# A minibinder for a DUF2730 domain-containing protein

The target, a DUF2730 domain-containing protein: MDIDMLIRAGQFVFTIAVGMFSIATARKASSKADAEALAKRLNSQDARILTLEQQLLHMPDSHQMSELAGDMKAIKAELAGVARELAPLARSVDRINDYLLNARAQ

The starting binder: SEFYERALRGADEAEAAIRASGDDSEEAREAIRQLEAFKRLVRRLEAQEAVFDANAERLLRRLRAAGASPEEVERVRRLLLD

Backbone model:
Amino acid sequence: MDIDMLIRAGQFVFTIAVGMFSIATARKASSKADAEALAKRLNSQDARILTLEQQLLHMPDSHQMSELAGDMKAIKAELAGVARELAPLARSVDRINDYLLNARAQ
Amino acid sequence: SEFYERALRGADEAEAAIRASGDDSEEAREAIRQLEAFKRLVRRLEAQEAVFDANAERLLRRLRAAGASPEEVERVRRLLLD
């Protein structure tokens, strides 16, 4: 590793460490916490959707409810897509977190 | 909502810190790409909550039009929007 790479690595570590201490002291590993909070919000949306679907089943005029049922199906598909994309990002956030922790240890 | 604003701000701050570091490595570029992907998912979920709320309001309007009492409408509103 040449001197220029060592200087750049030092600057990167210092900048990340300062930013992480300012934020992490208030919120522990903020990136991982944000991904977990998003997953919990996603699960809360699933519960709300189930509640709306139950209310649709008990409506007195089911003929007018077909448009709402269609819209709810589209929302469920979109949320499933968000959930599928979140899982690999949550693993990537763990890698970023590990990178920052290793940089601070050095 | 305050939740989405915080998540987007946190990702923006992490991205800005990486960019300010001057790090041009593949690791830094990948971290930025992943933060941008996370922000896109946050915005998608926010948009879907808005669509859900619009559909909940439509259901409530149809309950009122069907003659549901104000008490029943308020009960369903609390289940869906609170």
């Amino acid at each position: 590793m040449d001197i220029d790479m060592l200087i750049r690595a030092g600057q990167f570590v210092f900048t990340i460490a300062v930013g992480m201490f300012s934020i992490a002291t208030a919120r522990k590993a903020s990136s991982k916490a944000d991904a977990e909070a998003l997953a919990k919000r996603l699960n809360s949306q699933d519960a709300r959707i189930l509640t709306l679907e139950q209310q649709l089943l008990h409506m007195p005029d089911s003929h007018q409810m077909s448009e709402l049922a269609g819209d709810m199906k589209a929302i469920k598909a979109e949320l499933a897509g968000v959930a599928r994309e979140l899982a690999p990002l949550a693993r990537s956030v763990d890698r970023i977190n590990d990178y920052l922790l290793n940089a601070r240890a050095q | 909502s305050e939740f989405y604003e915080r998540a987007l701000r946190g990702a923006d701050e992490a991205e800005a810190a990486i960019r300010a570091s001057g790090d041009d490595s593949e690791e830094a570029r990948e971290a930025i790409r992943q933060l941008e992907a996370f922000k896109r998912l946050v915005r998608r979920l926010e948009a879907q909550e808005a669509v859900f709320d619009a559909n909940a309001e439509r259901l409530l309007r149809r309950l009122r039009a069907a003659g549901a009492s104000p008490e029943e409408v308020e009960r369903v509103r609390r289940l869906l929007l609170d």

All structures and binding effects here are computed rather than measured, and may be mistaken.

## Along the binder's second helix

Does editing binder Leu59 to Arg weaken the interaction? Yes, it is predicted to. Leucine rests against target Leu52, Met59 and Leu68, while the arginine candidate cannot be placed reliably. A charge probably suits this hydrophobic patch poorly. The starting design remains the parent, the best design so far, on which each candidate is built.

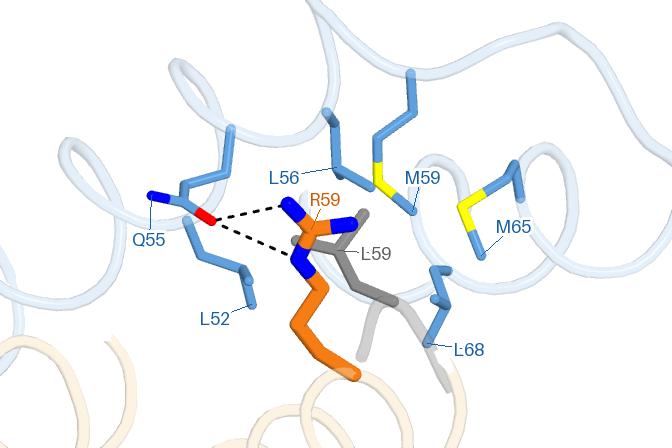
Binder Leu59 to Arg, with the old side chain gray, the new one orange, and target residues including Leu52, Met59 and Leu68 blue. Throughout, dashed lines are the polar contacts of just the one model drawn; a bond that most other predictions lack is treated as absent in the text.

Is the Gln34 to Glu candidate a stronger binder than the parent, or a weaker one? A weaker one, by prediction. Glutamine lies against target Leu89 and Ser92. Glutamate has a similar shape, so its charge is the likely problem, though there is no dependable pose to show why.

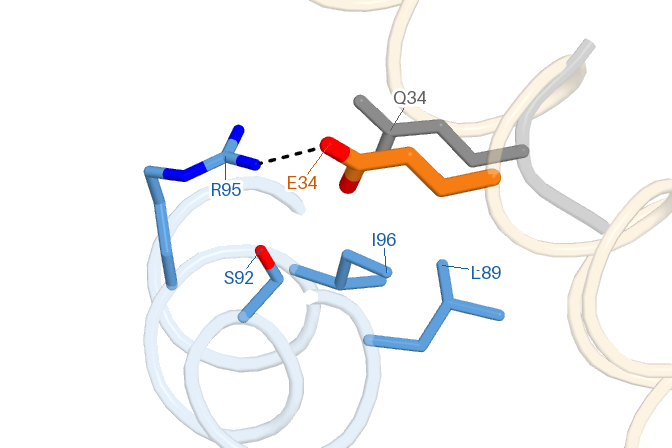
Binder Gln34 to Glu, with target Leu89, Ser92, Arg95 and Ile96.

Does Arg62 to Leu make a better binder? Yes, it is expected to. Arginine touches target Met65, hydrogen-bonds to the Gln64 backbone and forms a salt bridge with Glu67. Leucine simply packs against target Gln64 and Met65, and binder Arg58 also loses its bridge to target Glu67. Nonpolar packing may be worth more here than charge pairs that compete with water. This candidate becomes the parent.

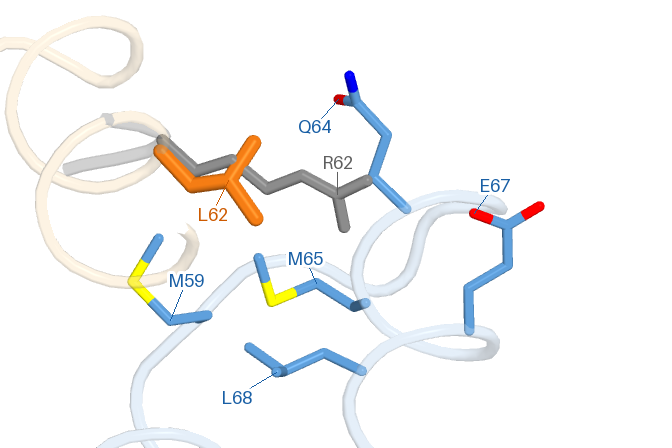
Binder Arg62 to Leu, with target Gln64, Met65 and Glu67.

What do Ala37 to Lys and Asn55 to Ser together do to affinity? They lower the predicted affinity, and both are dropped. Lysine keeps alanine's contact with target Leu89, but serine only grazes target Leu68, where asparagine packs. Either the added charge or the shorter side chain could be responsible.

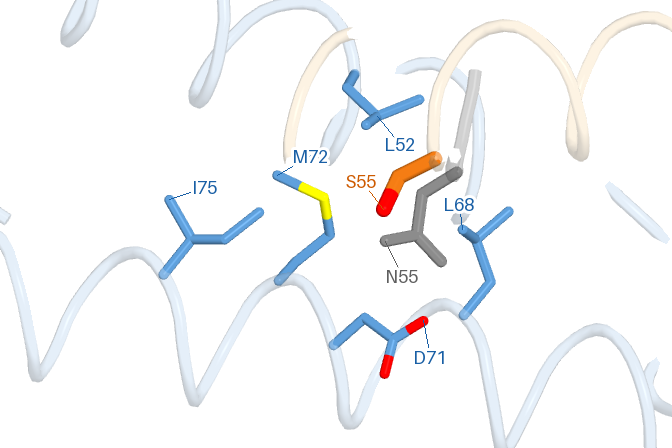
Binder Asn55 to Ser, with target Leu68, Asp71 and Ile75.

Is the pair Ser1 to Asn and Arg44 to Trp affinity-enhancing, affinity-reducing or affinity-neutral? About neutral, as computed, so the parent stays. Binder position 1 loses a faint contact with target Arg41. Tryptophan gives up arginine's salt bridges to target Glu78 and Glu85 and meets target Ala39, Leu42 and Asn43 in a different pose. The tie therefore says little about what those bridges are worth.

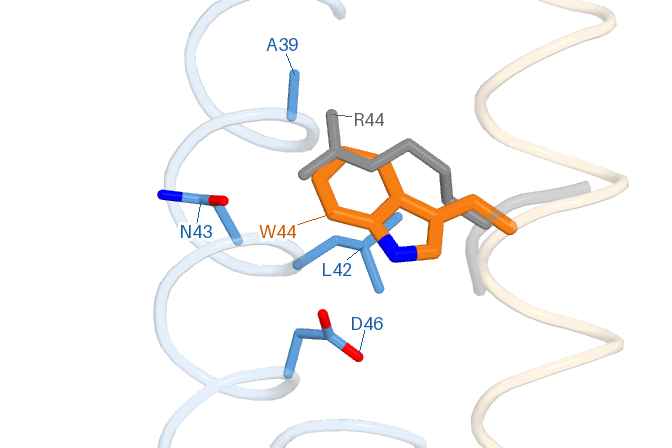
Binder Arg44 to Trp, with the parent laid onto the new pose, beside target Ala39, Leu42 and Asn43.

## Around the middle of the interface

Do Ala7 to Gln and Leu41 to Val weaken the binder's hold on the target? No, the modelled interaction tightens, and both carry forward. On the first helix, glutamine packs against target Asp34, which alanine hardly reaches. On the second, valine keeps target Glu85, Leu86 and Leu89 but releases Val82, which binder Leu45 picks up. The helices may fit more closely, though neither edit can be credited alone.

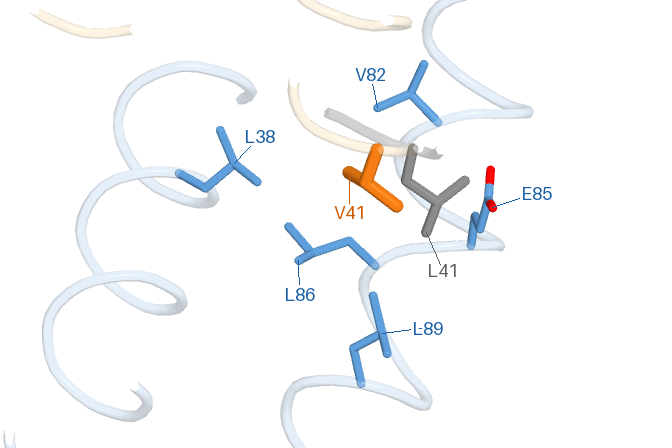
Binder Leu41 to Val, with target Val82, Glu85, Leu86 and Leu89.

Does Ala56 to Tyr give a stronger binder than the parent, or a weaker one? A far weaker one, in the prediction. Alanine just brushes target Leu52, and tyrosine finds no lasting contact. Binder Leu45 loses target Val82, and binder Gln48 loses its hydrogen bond to target Gln45, suggesting that the bulky ring disturbs how the helix sits.

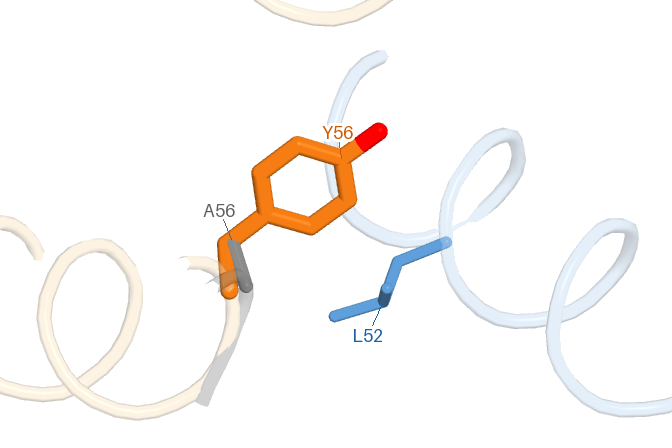
Binder Ala56 to Tyr, with target Leu52.

Does Phe52 to Leu improve the binder? No, predicted binding is worse. The ring spans target Gln45, Arg48, Ile49, Leu52, Met72 and Ile75. Leucine no longer reaches target Leu52 or Ile75, so it probably underfills this broad site.

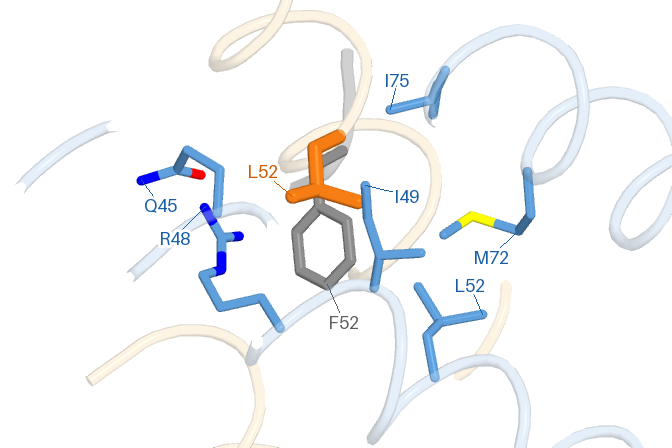
Binder Phe52 to Leu, with target Ile49, Leu52, Met72 and Ile75.

What does editing binder Val42 to Thr do to affinity? It raises the computed affinity greatly, making this the new parent. Both residues touch target Leu38, so the direct contact does not explain the gain. The new hydroxyl may act indirectly: binder Gln7 gains a hydrogen bond to the backbone of target Asp34, and binder Phe38 gains target Ala33 and Ala35.

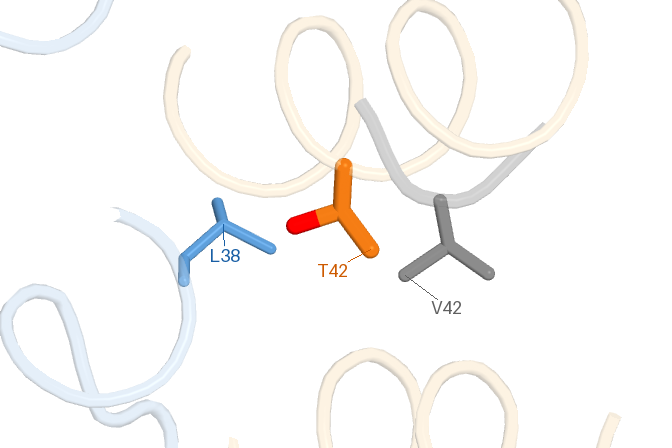
Binder Val42 to Thr, with target Leu38.

## The flanking hydrophobic patches

Is Ala14 to Phe, on the binder's first helix, affinity-enhancing, affinity-reducing or affinity-neutral? Affinity-reducing, as modelled. Alanine skims target Leu100, whereas phenylalanine packs against target Arg27, Ile96 and Leu100. However, binder Ala31 and Leu35 lose target Ile96, so the ring seems to displace useful packing.

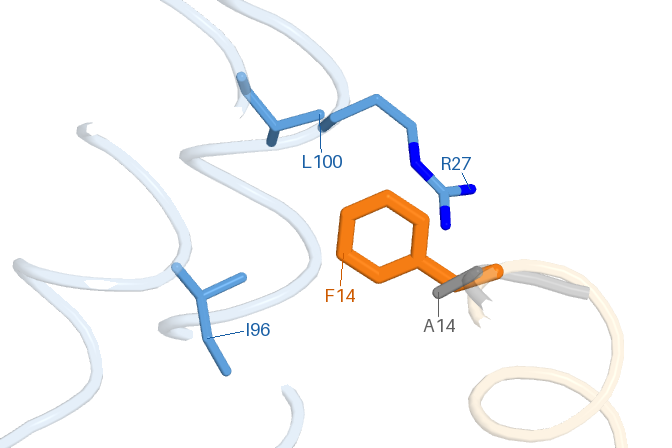
Binder Ala14 to Phe, with the parent laid onto the new pose, beside target Arg27, Ile96 and Leu100.

Does editing binder Leu59 to Phe weaken the interaction? No, it is predicted to be essentially unaffected, and leucine stays. Phenylalanine keeps target Leu52, Gln55 and Leu68 and adds Leu56, Met59 and Met65. The patch apparently accepts this larger nonpolar group without rewarding it.

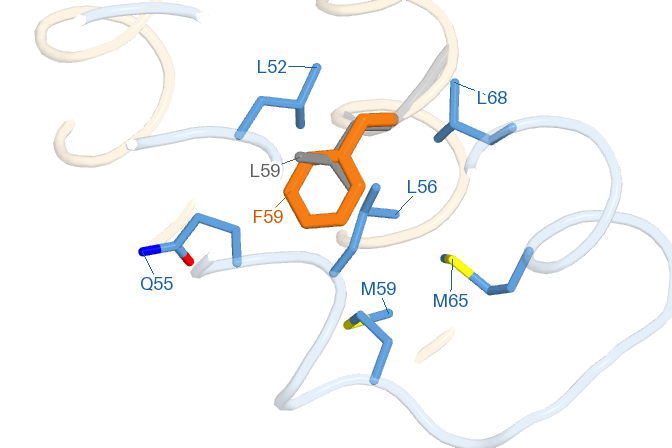
Binder Leu59 to Phe, with target Leu52, Leu56, Met59, Met65 and Leu68.

With Val51 to Phe and Asn55 to Leu, is the binder stronger or weaker than the parent? Neither: it is expected to bind about equally, and the parent stays. Both positions keep their neighbours, target Ile75 for the first and target Leu68 and Ile75 for the second. Both add target Asp71, whose charge probably offers nonpolar groups little.

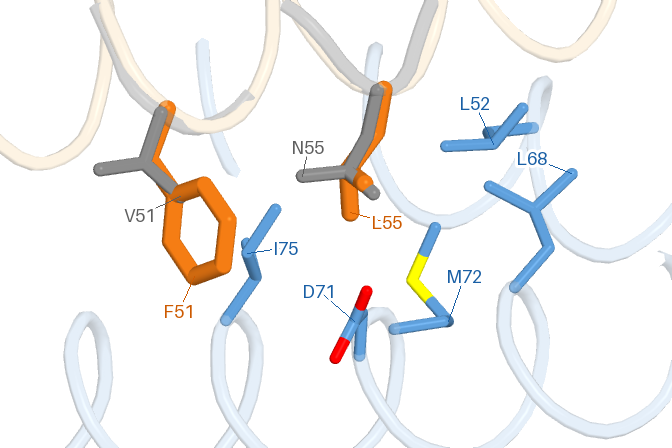
Binder Val51 to Phe and Asn55 to Leu, with target Leu68, Asp71 and Ile75.

Does Val51 to Ile make a better binder? No, predicted binding is much the same, so valine stays. Either side chain rests on target Ile75, and the extra carbon finds no new partner.

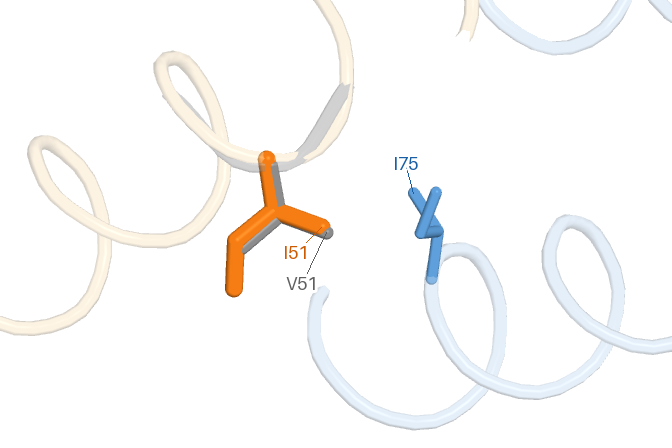
Binder Val51 to Ile, with target Ile75.

## Across the first and second helices

What do the binder edits Phe3 to Glu and Ala37 to Met do to affinity? They lower the predicted affinity sharply. Phenylalanine covers target Ala37, Leu38 and Arg41, while glutamate holds no stable contact. The pose shifts, and binder position 37 moves from target Leu89 to target Ala35. Losing the ring is a plausible cost, but methionine may contribute too.

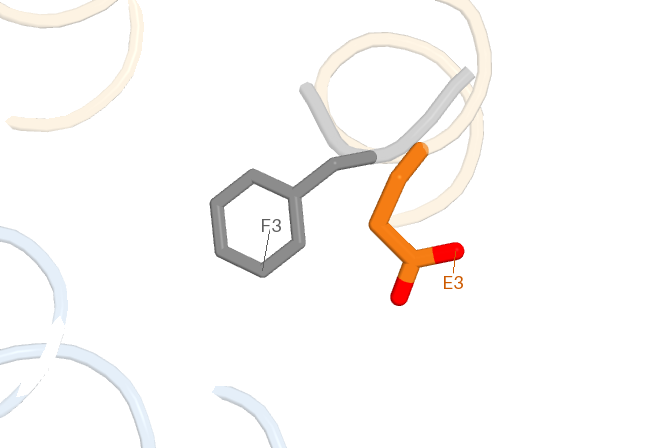
Binder Phe3 to Glu, with the parent laid onto the new pose and no target residue near enough to draw.

Are binder Leu45 to Val and Glu49 to His together affinity-enhancing, affinity-reducing or affinity-neutral? Strongly affinity-reducing, by prediction. Leucine reaches target Leu38, Arg41, Leu42 and Val82, of which valine keeps only Leu42. Histidine loses glutamate's salt bridge to target Arg41, and the binder sits differently. Lost packing, lost charge pairing or both may unseat it.

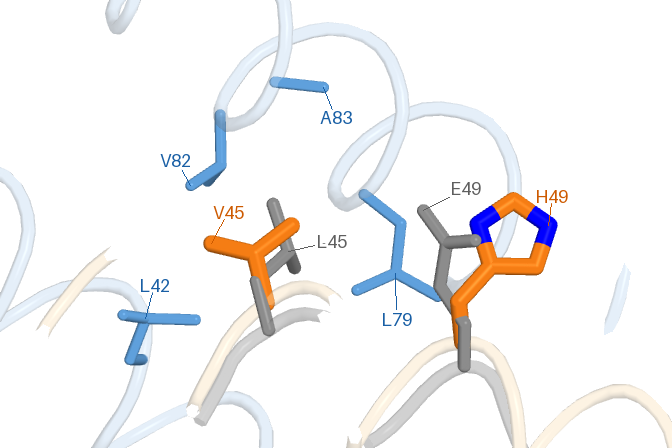
Binder Leu45 to Val and Glu49 to His, with the parent laid onto the new pose, beside target Leu42, Leu79 and Val82.

Do binder Arg6 to Tyr and Val51 to Ile weaken the interaction? Yes, the computed interaction weakens. Isoleucine still touches target Ile75 and is about neutral alone, which points to the tyrosine. Arginine lightly brushes target Ser31 and Lys32 and tyrosine has no steady partner, a change too small to explain the result.

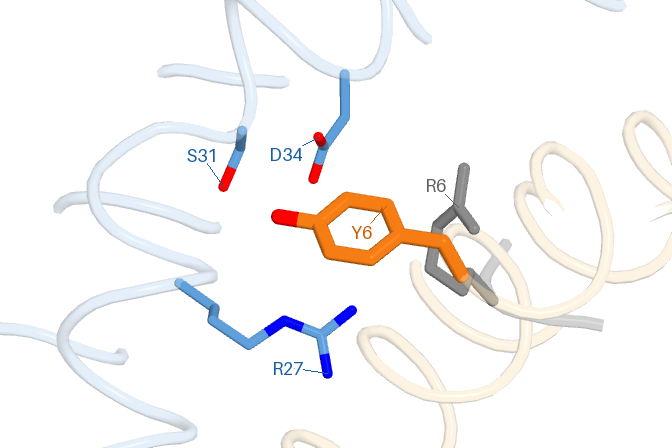
Binder Arg6 to Tyr, with target Arg27, Ser31 and Asp34.

Do Arg40 to Asn and Leu59 to Trp give a stronger binder than the parent, or a weaker one? A far weaker one, as predicted. Asparagine loses arginine's marginal contact with target Glu85. Tryptophan adds target Leu56, Met59 and Met65, as phenylalanine does, but distant binder Ala31 and Leu35 lose target Ile96. Excess bulk or lost charge attraction could be the cause.

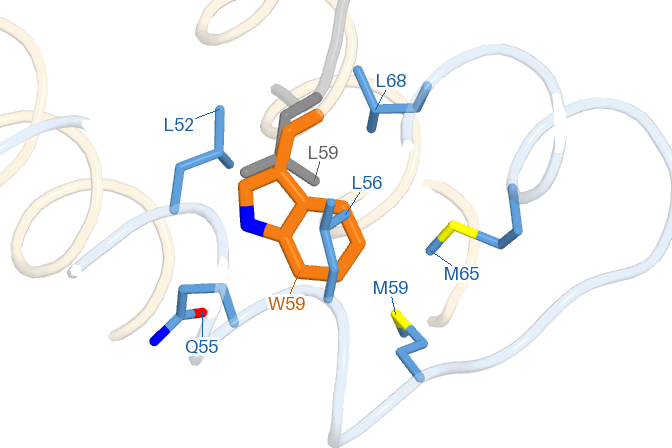
Binder Leu59 to Trp, with target Leu52, Leu56, Met59, Met65 and Leu68.

## The whole interface

The best design carries Ala7 to Gln, Leu41 to Val, Val42 to Thr and Arg62 to Leu, and is predicted to bind far better than the start.

Its sequence: SEFYERQLRGADEAEAAIRASGDDSEEAREAIRQLEAFKRVTRRLEAQEAVFDANAERLLRLLRAAGASPEEVERVRRLLLD

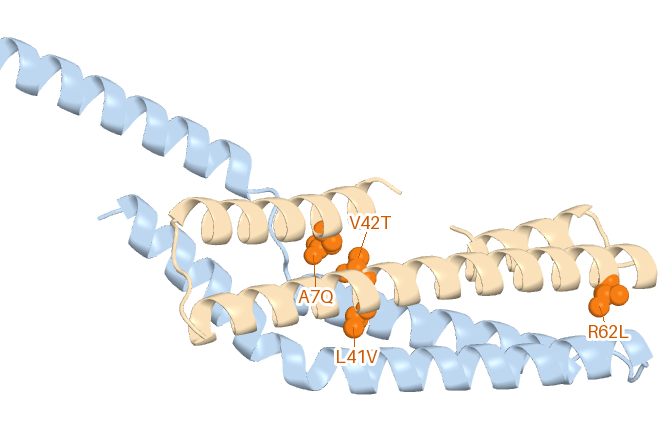
The final complex, with the target pale blue, the binder pale orange and the side chains that differ from the start as orange spheres.

The predictions favor a long, largely nonpolar face on the binder's second helix, running through Phe38, Val41, Leu45, Phe52, Leu59 and Leu62, supported by Phe3 on the first. Position 52 prefers its aromatic ring to leucine, 59 accepts leucine or phenylalanine, and 62 prefers leucine to arginine. Small, polar threonine at 42 gives the largest predicted gain. Around this face, binder Gln7 hydrogen-bonds to the target backbone, binder Arg44 pairs with target Glu78 and Glu85, and binder Glu49 and Asp53 pair with target Arg41 and Arg48, respectively.

The predictions disfavor arginine at binder position 59, glutamate at 34, and large rings at 14, 56 and probably 6. Paired edits also suggest caution about replacing binder Phe3, Leu45 or Glu49. Side chains that preserve the existing fit tend to fare better than those that gain contacts at its expense.